A glutamate on one helix of the target, a type III secretion system chaperone from a Candidatus Competibacteraceae bacterium, faces a run of backbone from the starting nanobody's CDR2 loop. Around it lies a mostly helical site of aromatic, polar and charged side chains. Every structure and effect described here is predicted, and none rests on a binding measurement.

Target sequence: MSESQTLDELMIEAAELADLDEVIRVQEDRTAWLLGINDQDTVLAEWQEATRRMLFMLEIGPLPEQDRERWLREVLYYNLLWRQTGGARIALLPPEERLQLLLDVHAEQLGATQIVTVLDNLAQVAQAWRKTLNIAAEGATEQETTASSPSESPNHFIRV

Starting nanobody: QVQLQESGGGLVQAGGSLRLSCAASGRIALIFLMGWYRQAPGKERELVATIFLRDLTHYADSVRGRFTIARDNAKNTVYLQMNSLNPEDTAVYYCNAFIFLEGTGRLLEYWGQGTQVTVSS

Here is the predicted structure of the unmutated complex.
Amino acid sequence: MSESQTLDELMIEAAELADLDEVIRVQEDRTAWLLGINDQDTVLAEWQEATRRMLFMLEIGPLPEQDRERWLREVLYYNLLWRQTGGARIALLPPEERLQLLLDVHAEQLGATQIVTVLDNLAQVAQAWRKTLNIAAEGATEQETTASSPSESPNHFIRV
Amino acid sequence: QVQLQESGGGLVQAGGSLRLSCAASGRIALIFLMGWYRQAPGKERELVATIFLRDLTHYADSVRGRFTIARDNAKNTVYLQMNSLNPEDTAVYYCNAFIFLEGTGRLLEYWGQGTQVTVSS
Repeated sequence: MSESQTLDELMIEAAELADLDEVIRVQEDRTAWLLGINDQDTVLAEWQEATRRMLFMLEIGPLPEQDRERWLREVLYYNLLWRQTGGARIALLPPEERLQLLLDVHAEQLGATQIVTVLDNLAQVAQAWRKTLNIAAEGATEQETTASSPSESPNHFIRV
Repeated sequence: QVQLQESGGGLVQAGGSLRLSCAASGRIALIFLMGWYRQAPGKERELVATIFLRDLTHYADSVRGRFTIARDNAKNTVYLQMNSLNPEDTAVYYCNAFIFLEGTGRLLEYWGQGTQVTVSS
């Protein structure tokens, strides 16, 4: 049985444990899957042979048009705190500058239960980031919060 | 394992000030996002203010310039300074947080039980 076939079986097992909506093998010559977690979230899982790691990637959404520098600083700070967040990181995918949440797991730690935990954590973190993005999109005027966070009044409220 | 406890609510006259506190306790690895929501009688719960990992903040239009949110990470506490209060600010104020749990790495959402703020004319 090839390593690819063993990984296919692992993804099916994880999908059953997590009761996933869908599991699709992406390309025959790549070892990658699309994992449909719910109506809004699809995770790309791709095997990285050279490092023997499974990479999991989930799109968060577009980088906001307003307060871009402050958002990028928060993202970089999130990435610094990798020990507290379980090792996930956020990257910016060109050309449209869409925020991606990434986590890789070494083969020695890769199992169906671990995959379920990863998928759940990625979805929850992405939803939390999207909540803050929705607040920004709904009309918080970006404000420099260099001191005691005074803000001018924009014209939007965000429901969460 | 984690609990949010609000304090600082009460009765205040219009034009006055209050400072709400929300302390998180339990096995906390990291507080990801904290904020305040409020619900007035007969209305839906609405966002008041949020603060992210460092100092990125967002405010509802109705409170911008009057309210200030801040966090003290050493105490796992978020504060809402409310100035220039008016009767329309009367509501139950709820603390909300997304918290990474120590040991598991799970991110979970928590709500406090709420604290009443009443602004009389």

Numbering runs sequentially along each chain rather than by an antibody scheme. The glutamate is the target's E74. Changed positions always belong to the binder, and each step is compared with the working design, the best one so far.

## Step 1: position 105

The change is G to F at position 105, in CDR3, where glycine only grazes the target's N121. The variant outperforms the starting design in silico and becomes the working design. The pose shifts, and F105 lies against the target's Q84, T85 and G86. The ring probably covers surface that glycine, having no side chain, leaves bare.

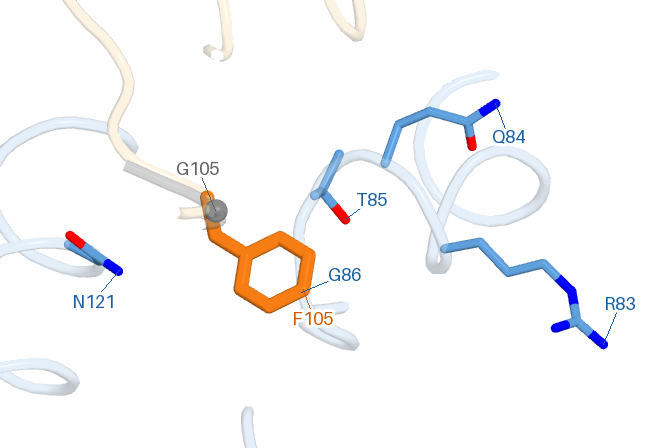
G to F at position 105 near target R83, Q84, T85, G86 and N121, with the old residue gray, the new one orange and the target's residues blue. The close-ups each come from a single predicted structure, whose polar contacts are dashed; the description keeps to bonds found in a majority of the models.

## Step 2: position 106

Next comes R to N at position 106, a CDR3 arginine that forms a salt bridge with the target's D120. This variant underperforms by a wide margin in silico and is set aside. In an altered pose, N106 merely brushes the target's T117 and N121. Short, neutral asparagine cannot replace the ion pair, which may matter in this version of the complex.

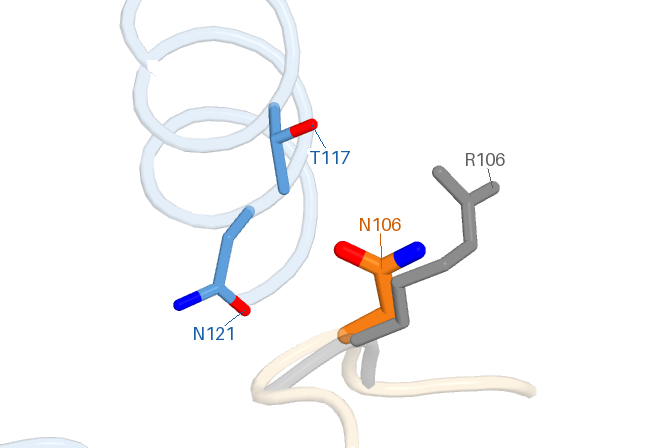
R to N at position 106 near target T117 and N121, with the old binder laid onto the new pose.

## Step 3: position 109

The change of E to Y at position 109 replaces a CDR3 glutamate paired with the target's K131. In silico it underperforms badly, so E109 stays. No reliable pose emerges, leaving the tyrosine's contacts unknown. Losing the negative charge beside the lysine is a plausible cause, although the ring's bulk could also contribute.

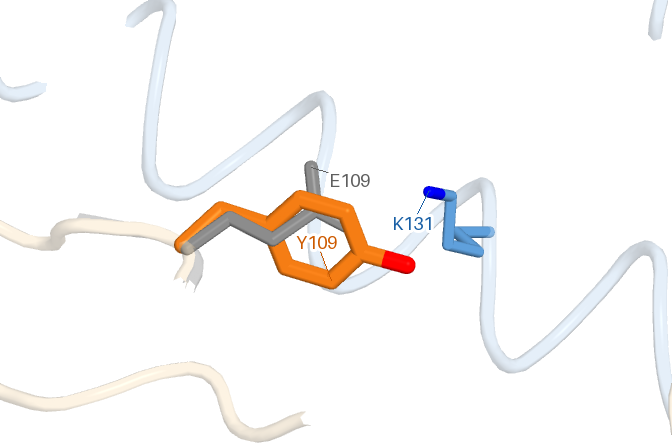
E to Y at position 109 near target K131, with the variant laid onto the earlier design's pose.

## Step 4: position 52

In CDR2, the change is F to L at position 52, whose ring rests on the target's E74, W129 and T132. The variant strongly outperforms the working design in silico and replaces it. L52 keeps those partners and adds the target's W71, while the pose shifts and the binder's F32 leaves the target's Y78. A smaller, more flexible hydrophobic side chain may fit better between the tryptophans.

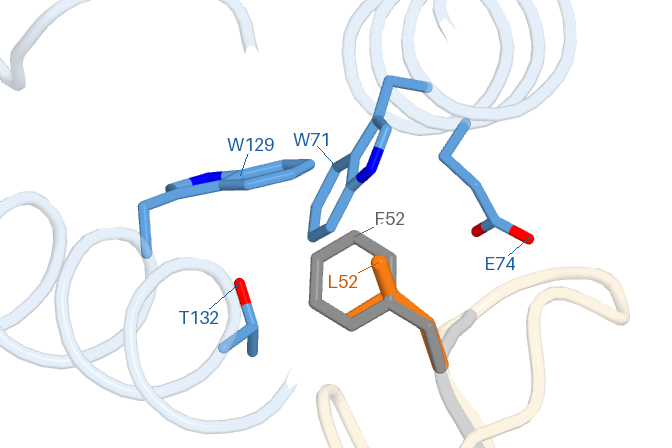
F to L at position 52 among target W71, E74, W129 and T132.

## Step 5: positions 29, 54 and 98

This step combines A to S at position 29, R to K at position 54 and F to D at position 98. In CDR1, A29 touches the target's Q84. R54 lies on the target's Y77 and bonds to E74 through its backbone, but sits near the like-charged R73. In CDR3, F98 contacts the target's A128 and K131.

The combination outperforms in silico, and all three changes are carried forward. S29 hydrogen-bonds with Q84, K54 keeps the E74 and Y77 contacts without crowding R73, and D98 forms a salt bridge with K131. That lysine also gains packing from the binder's L33 and a hydrogen bond from its N96. Better-matched polar groups and charges could explain the gain, but no single change can take the credit.

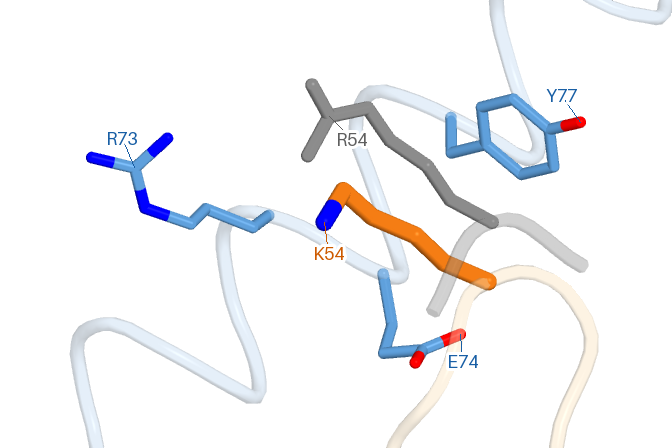
R to K at position 54 beside target R73, E74 and Y77.

## Step 6: position 54

The change is K to W at position 54, where lysine touches the target's Y77 and its backbone bonds to E74. The two designs perform about equally in silico, and K54 remains. W54 keeps both interactions and also leans on the target's R73. The side chain's identity may matter little because the hydrogen bond comes from the main chain.

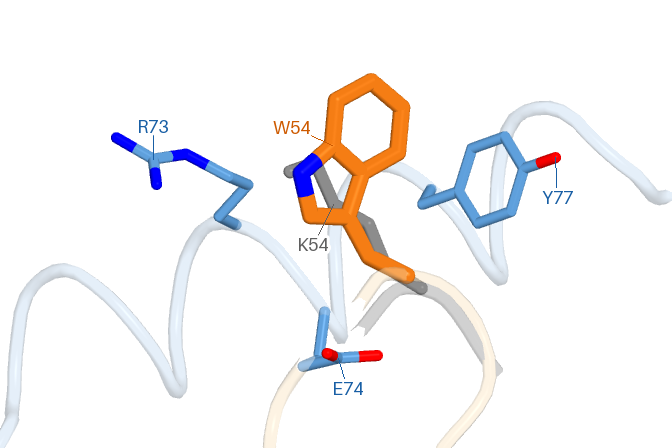
K to W at position 54 beside target R73, E74 and Y77.

## Step 7: position 105

Here F to T at position 105 replaces the ring lying across the target's Q84, T85 and G86. The variant underperforms in silico and is dropped. T105 still touches G86 and hydrogen-bonds to the target's N121, but the binder's T104 loses its backbone bond to N121. Trading one hydrogen bond for another apparently does not repay the lost packing.

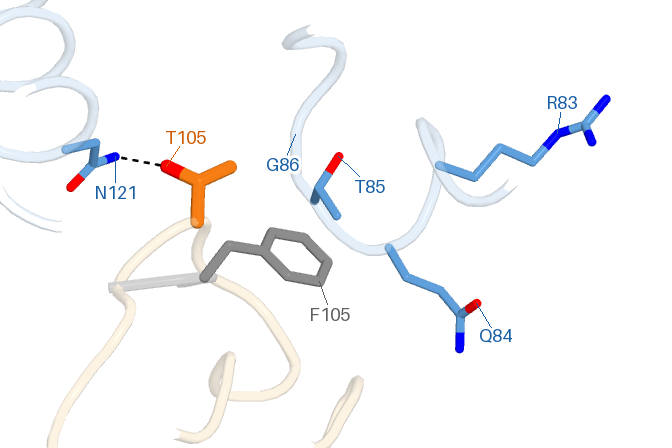
F to T at position 105 near target R83, Q84, T85, G86 and N121.

## Step 8: positions 32, 59 and 96

The changes are F to I at position 32, Y to W at position 59 and N to R at position 96. In CDR1, F32 sits against the target's A128, W129 and T132. Y59, in CDR2, has no lasting target contact, and N96, in CDR3, hydrogen-bonds to the target's K131.

Together they underperform heavily in silico, and none is kept. In a shifted pose, I32 touches the target's Y78 and W129, W59 finds no steady partner, and R96 brings positive charge close to K131. The binder's L33 and D98 lose their hold on that lysine, and T104 loses its bond to N121, despite new contacts with the target's D67 and N121. Repulsion is a likely contributor, but cannot be separated from the other changes.

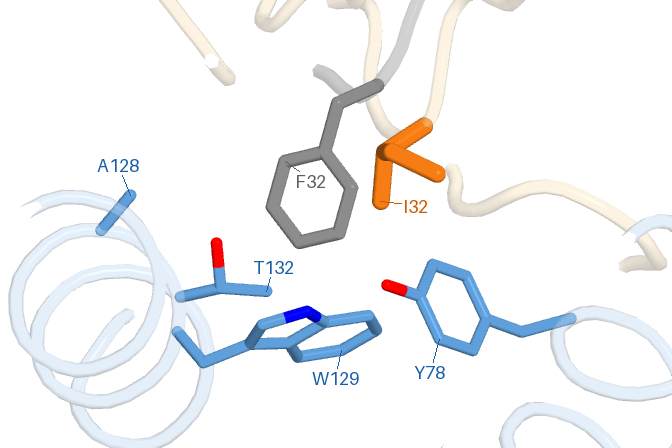
F to I at position 32 near target Y78, A128, W129 and T132.

## Step 9: position 100

The change of F to L at position 100 concerns a CDR3 ring spanning the target's Y78, T85 and V125. Leucine underperforms in silico, so F100 is retained. L100 reaches only T85, and as the pose moves, the binder's L30 swaps the target's L81 and Q84 for Y78. Leucine seems too small to bridge this patch.

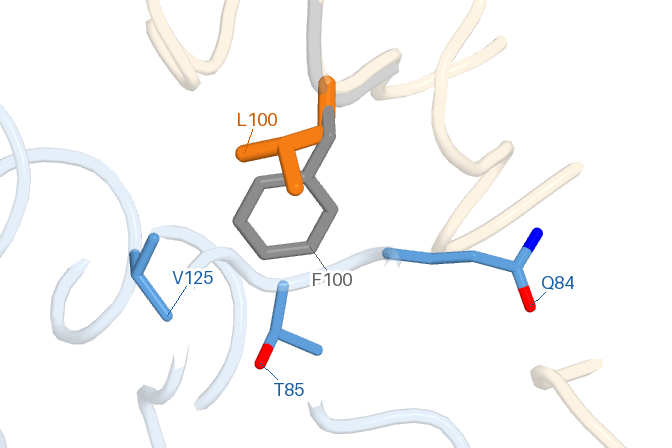
F to L at position 100 near target Q84, T85 and V125, with the old binder laid onto the new pose.

## Step 10: positions 29, 32 and 100

This step joins S to N at position 29, F to L at position 32 and F to L at position 100. S29 hydrogen-bonds with the target's Q84, F32 touches its A128, W129 and T132, and F100 its Y78, T85 and V125.

The set underperforms in silico and is discarded. N29 touches Q84 without hydrogen bonding, L32 loses T132, and L100 only skims the surface. The pose shifts, and the binder's L30 leaves the target's L81. Since L100 underperforms alone, the effect of the other two changes is unclear.

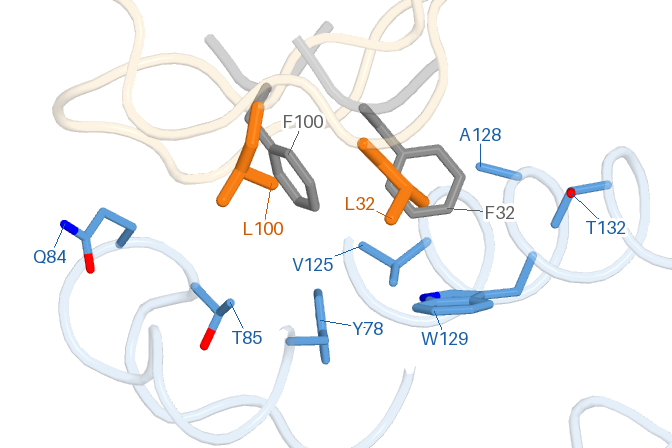
F to L at positions 32 and 100 near target Y78, Q84, T85, V125, A128, W129 and T132.

## Step 11: position 32

The change is F to D at position 32, where the ring meets the target's A128, W129 and T132. In silico the variant underperforms severely, and it is not adopted. The complex cannot be modelled with confidence. A carboxylate would probably shed water against this largely nonpolar patch without finding a compensating charge.

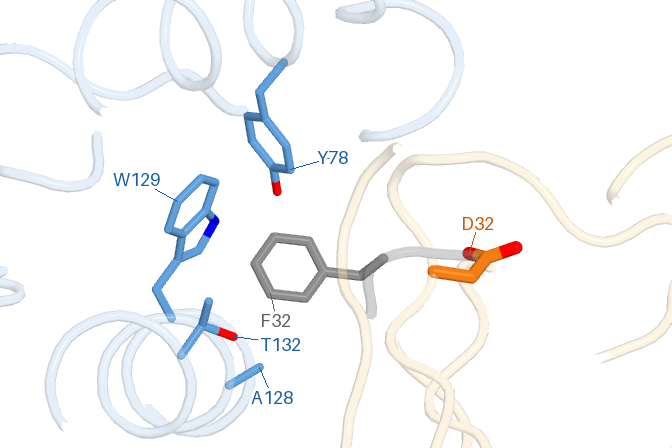
F to D at position 32 near target Y78, A128, W129 and T132.

## Step 12: position 32

With F to H at position 32, another ring faces the same target residues, A128, W129 and T132. Histidine underperforms in silico, leaving F32 in place. H32 holds only W129. Its smaller, more polar ring seems an incomplete substitute, so aromatic character alone is not enough.

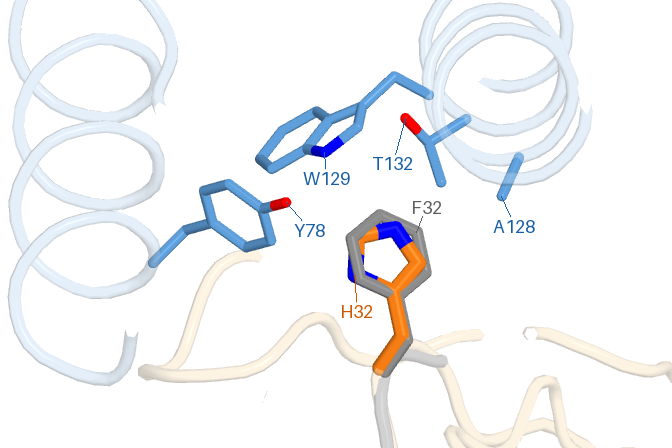
F to H at position 32 near target Y78, A128, W129 and T132.

## Step 13: position 106

R to N at position 106 is tried on the present working design, whose arginine only grazes the target's D120, N121 and Q124. The variant holds level in silico, and R106 stays. The pose shifts, N106 rests on Q124, and the binder's T104 loses its bond to N121. The contrast with step 2 probably arises because there is no longer a salt bridge to lose: a change's effect depends on the design around it.

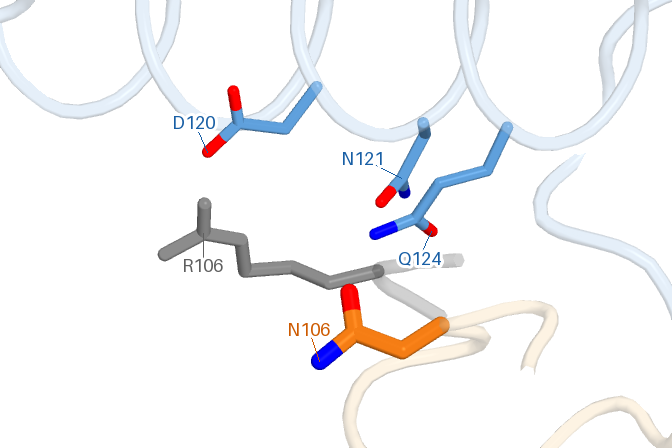
R to N at position 106 near target D120, N121 and Q124.

## Step 14: position 106

The change of R to T at position 106 replaces the same arginine, loosely placed by the target's D120, N121 and Q124. Performance in silico is essentially unchanged, as is the working design. T106 makes only glancing contact with N121 and Q124, suggesting that this position now contributes little.

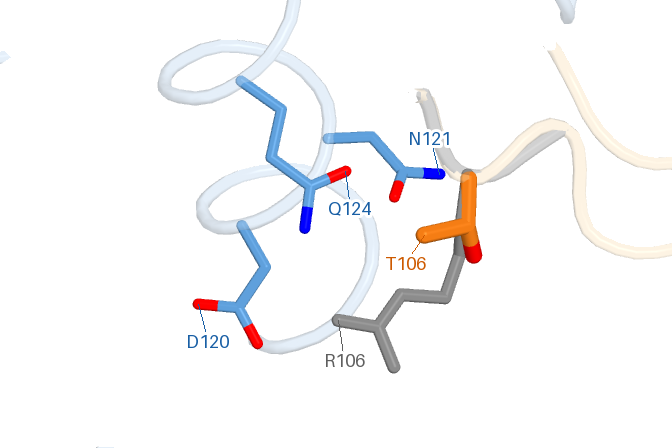
R to T at position 106 near target D120, N121 and Q124.

## Step 15: position 105

F to Y at position 105 adds a hydroxyl to the ring covering the target's Q84, T85 and G86. The variant matches the working design in silico, and F105 is kept. Y105 touches the same residues, so the ring appears to do the work.

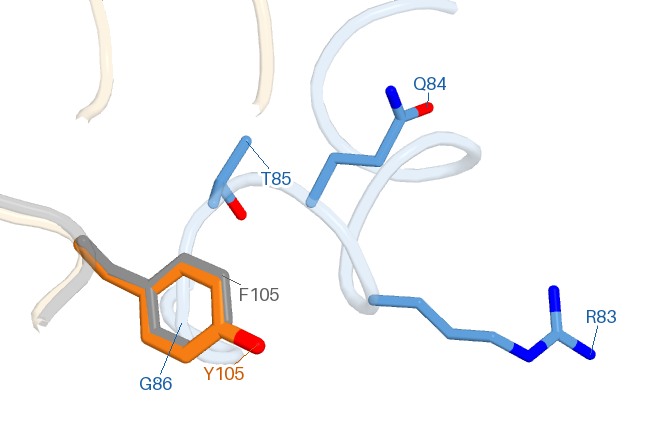
F to Y at position 105 near target R83, Q84, T85 and G86.

## What the predictions favor

The best design is the one from step 5, carrying S29, L52, K54, D98 and F105. It far outperforms the start in silico, with a confidently predicted interface.

Final nanobody: QVQLQESGGGLVQAGGSLRLSCAASGRISLIFLMGWYRQAPGKERELVATILLKDLTHYADSVRGRFTIARDNAKNTVYLQMNSLNPEDTAVYYCNADIFLEGTFRLLEYWGQGTQVTVSS

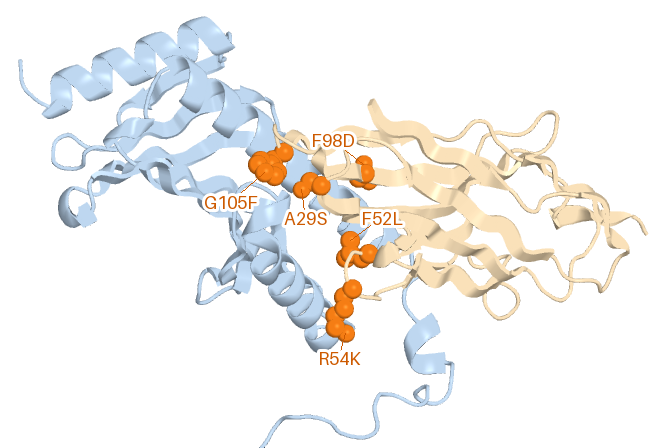
The whole final complex, with the target pale blue, the binder pale orange and side chains that differ from the start as orange spheres.

The predictions favor hydrophobic side chains sized to each patch: leucine at binder position 52 by the target's W71, phenylalanine at 32 against W129, phenylalanine at 100 across Y78, T85 and V125, and phenylalanine or tyrosine at 105 over Q84 to G86. The backbone of binder residues 53 to 56 holds the target's E74, while E109, D98 and N96 surround its K131 with acidic and polar groups. Support for D98, N96 and S29 comes only from combined changes.

Position 54 accepts lysine or tryptophan, and 106 tolerates small polar residues once its salt bridge is gone. The predictions argue against polar or charged residues at 32, smaller side chains at 100 and 105, losing the acid at 109 and, more tentatively, positive charge beside the target's K131.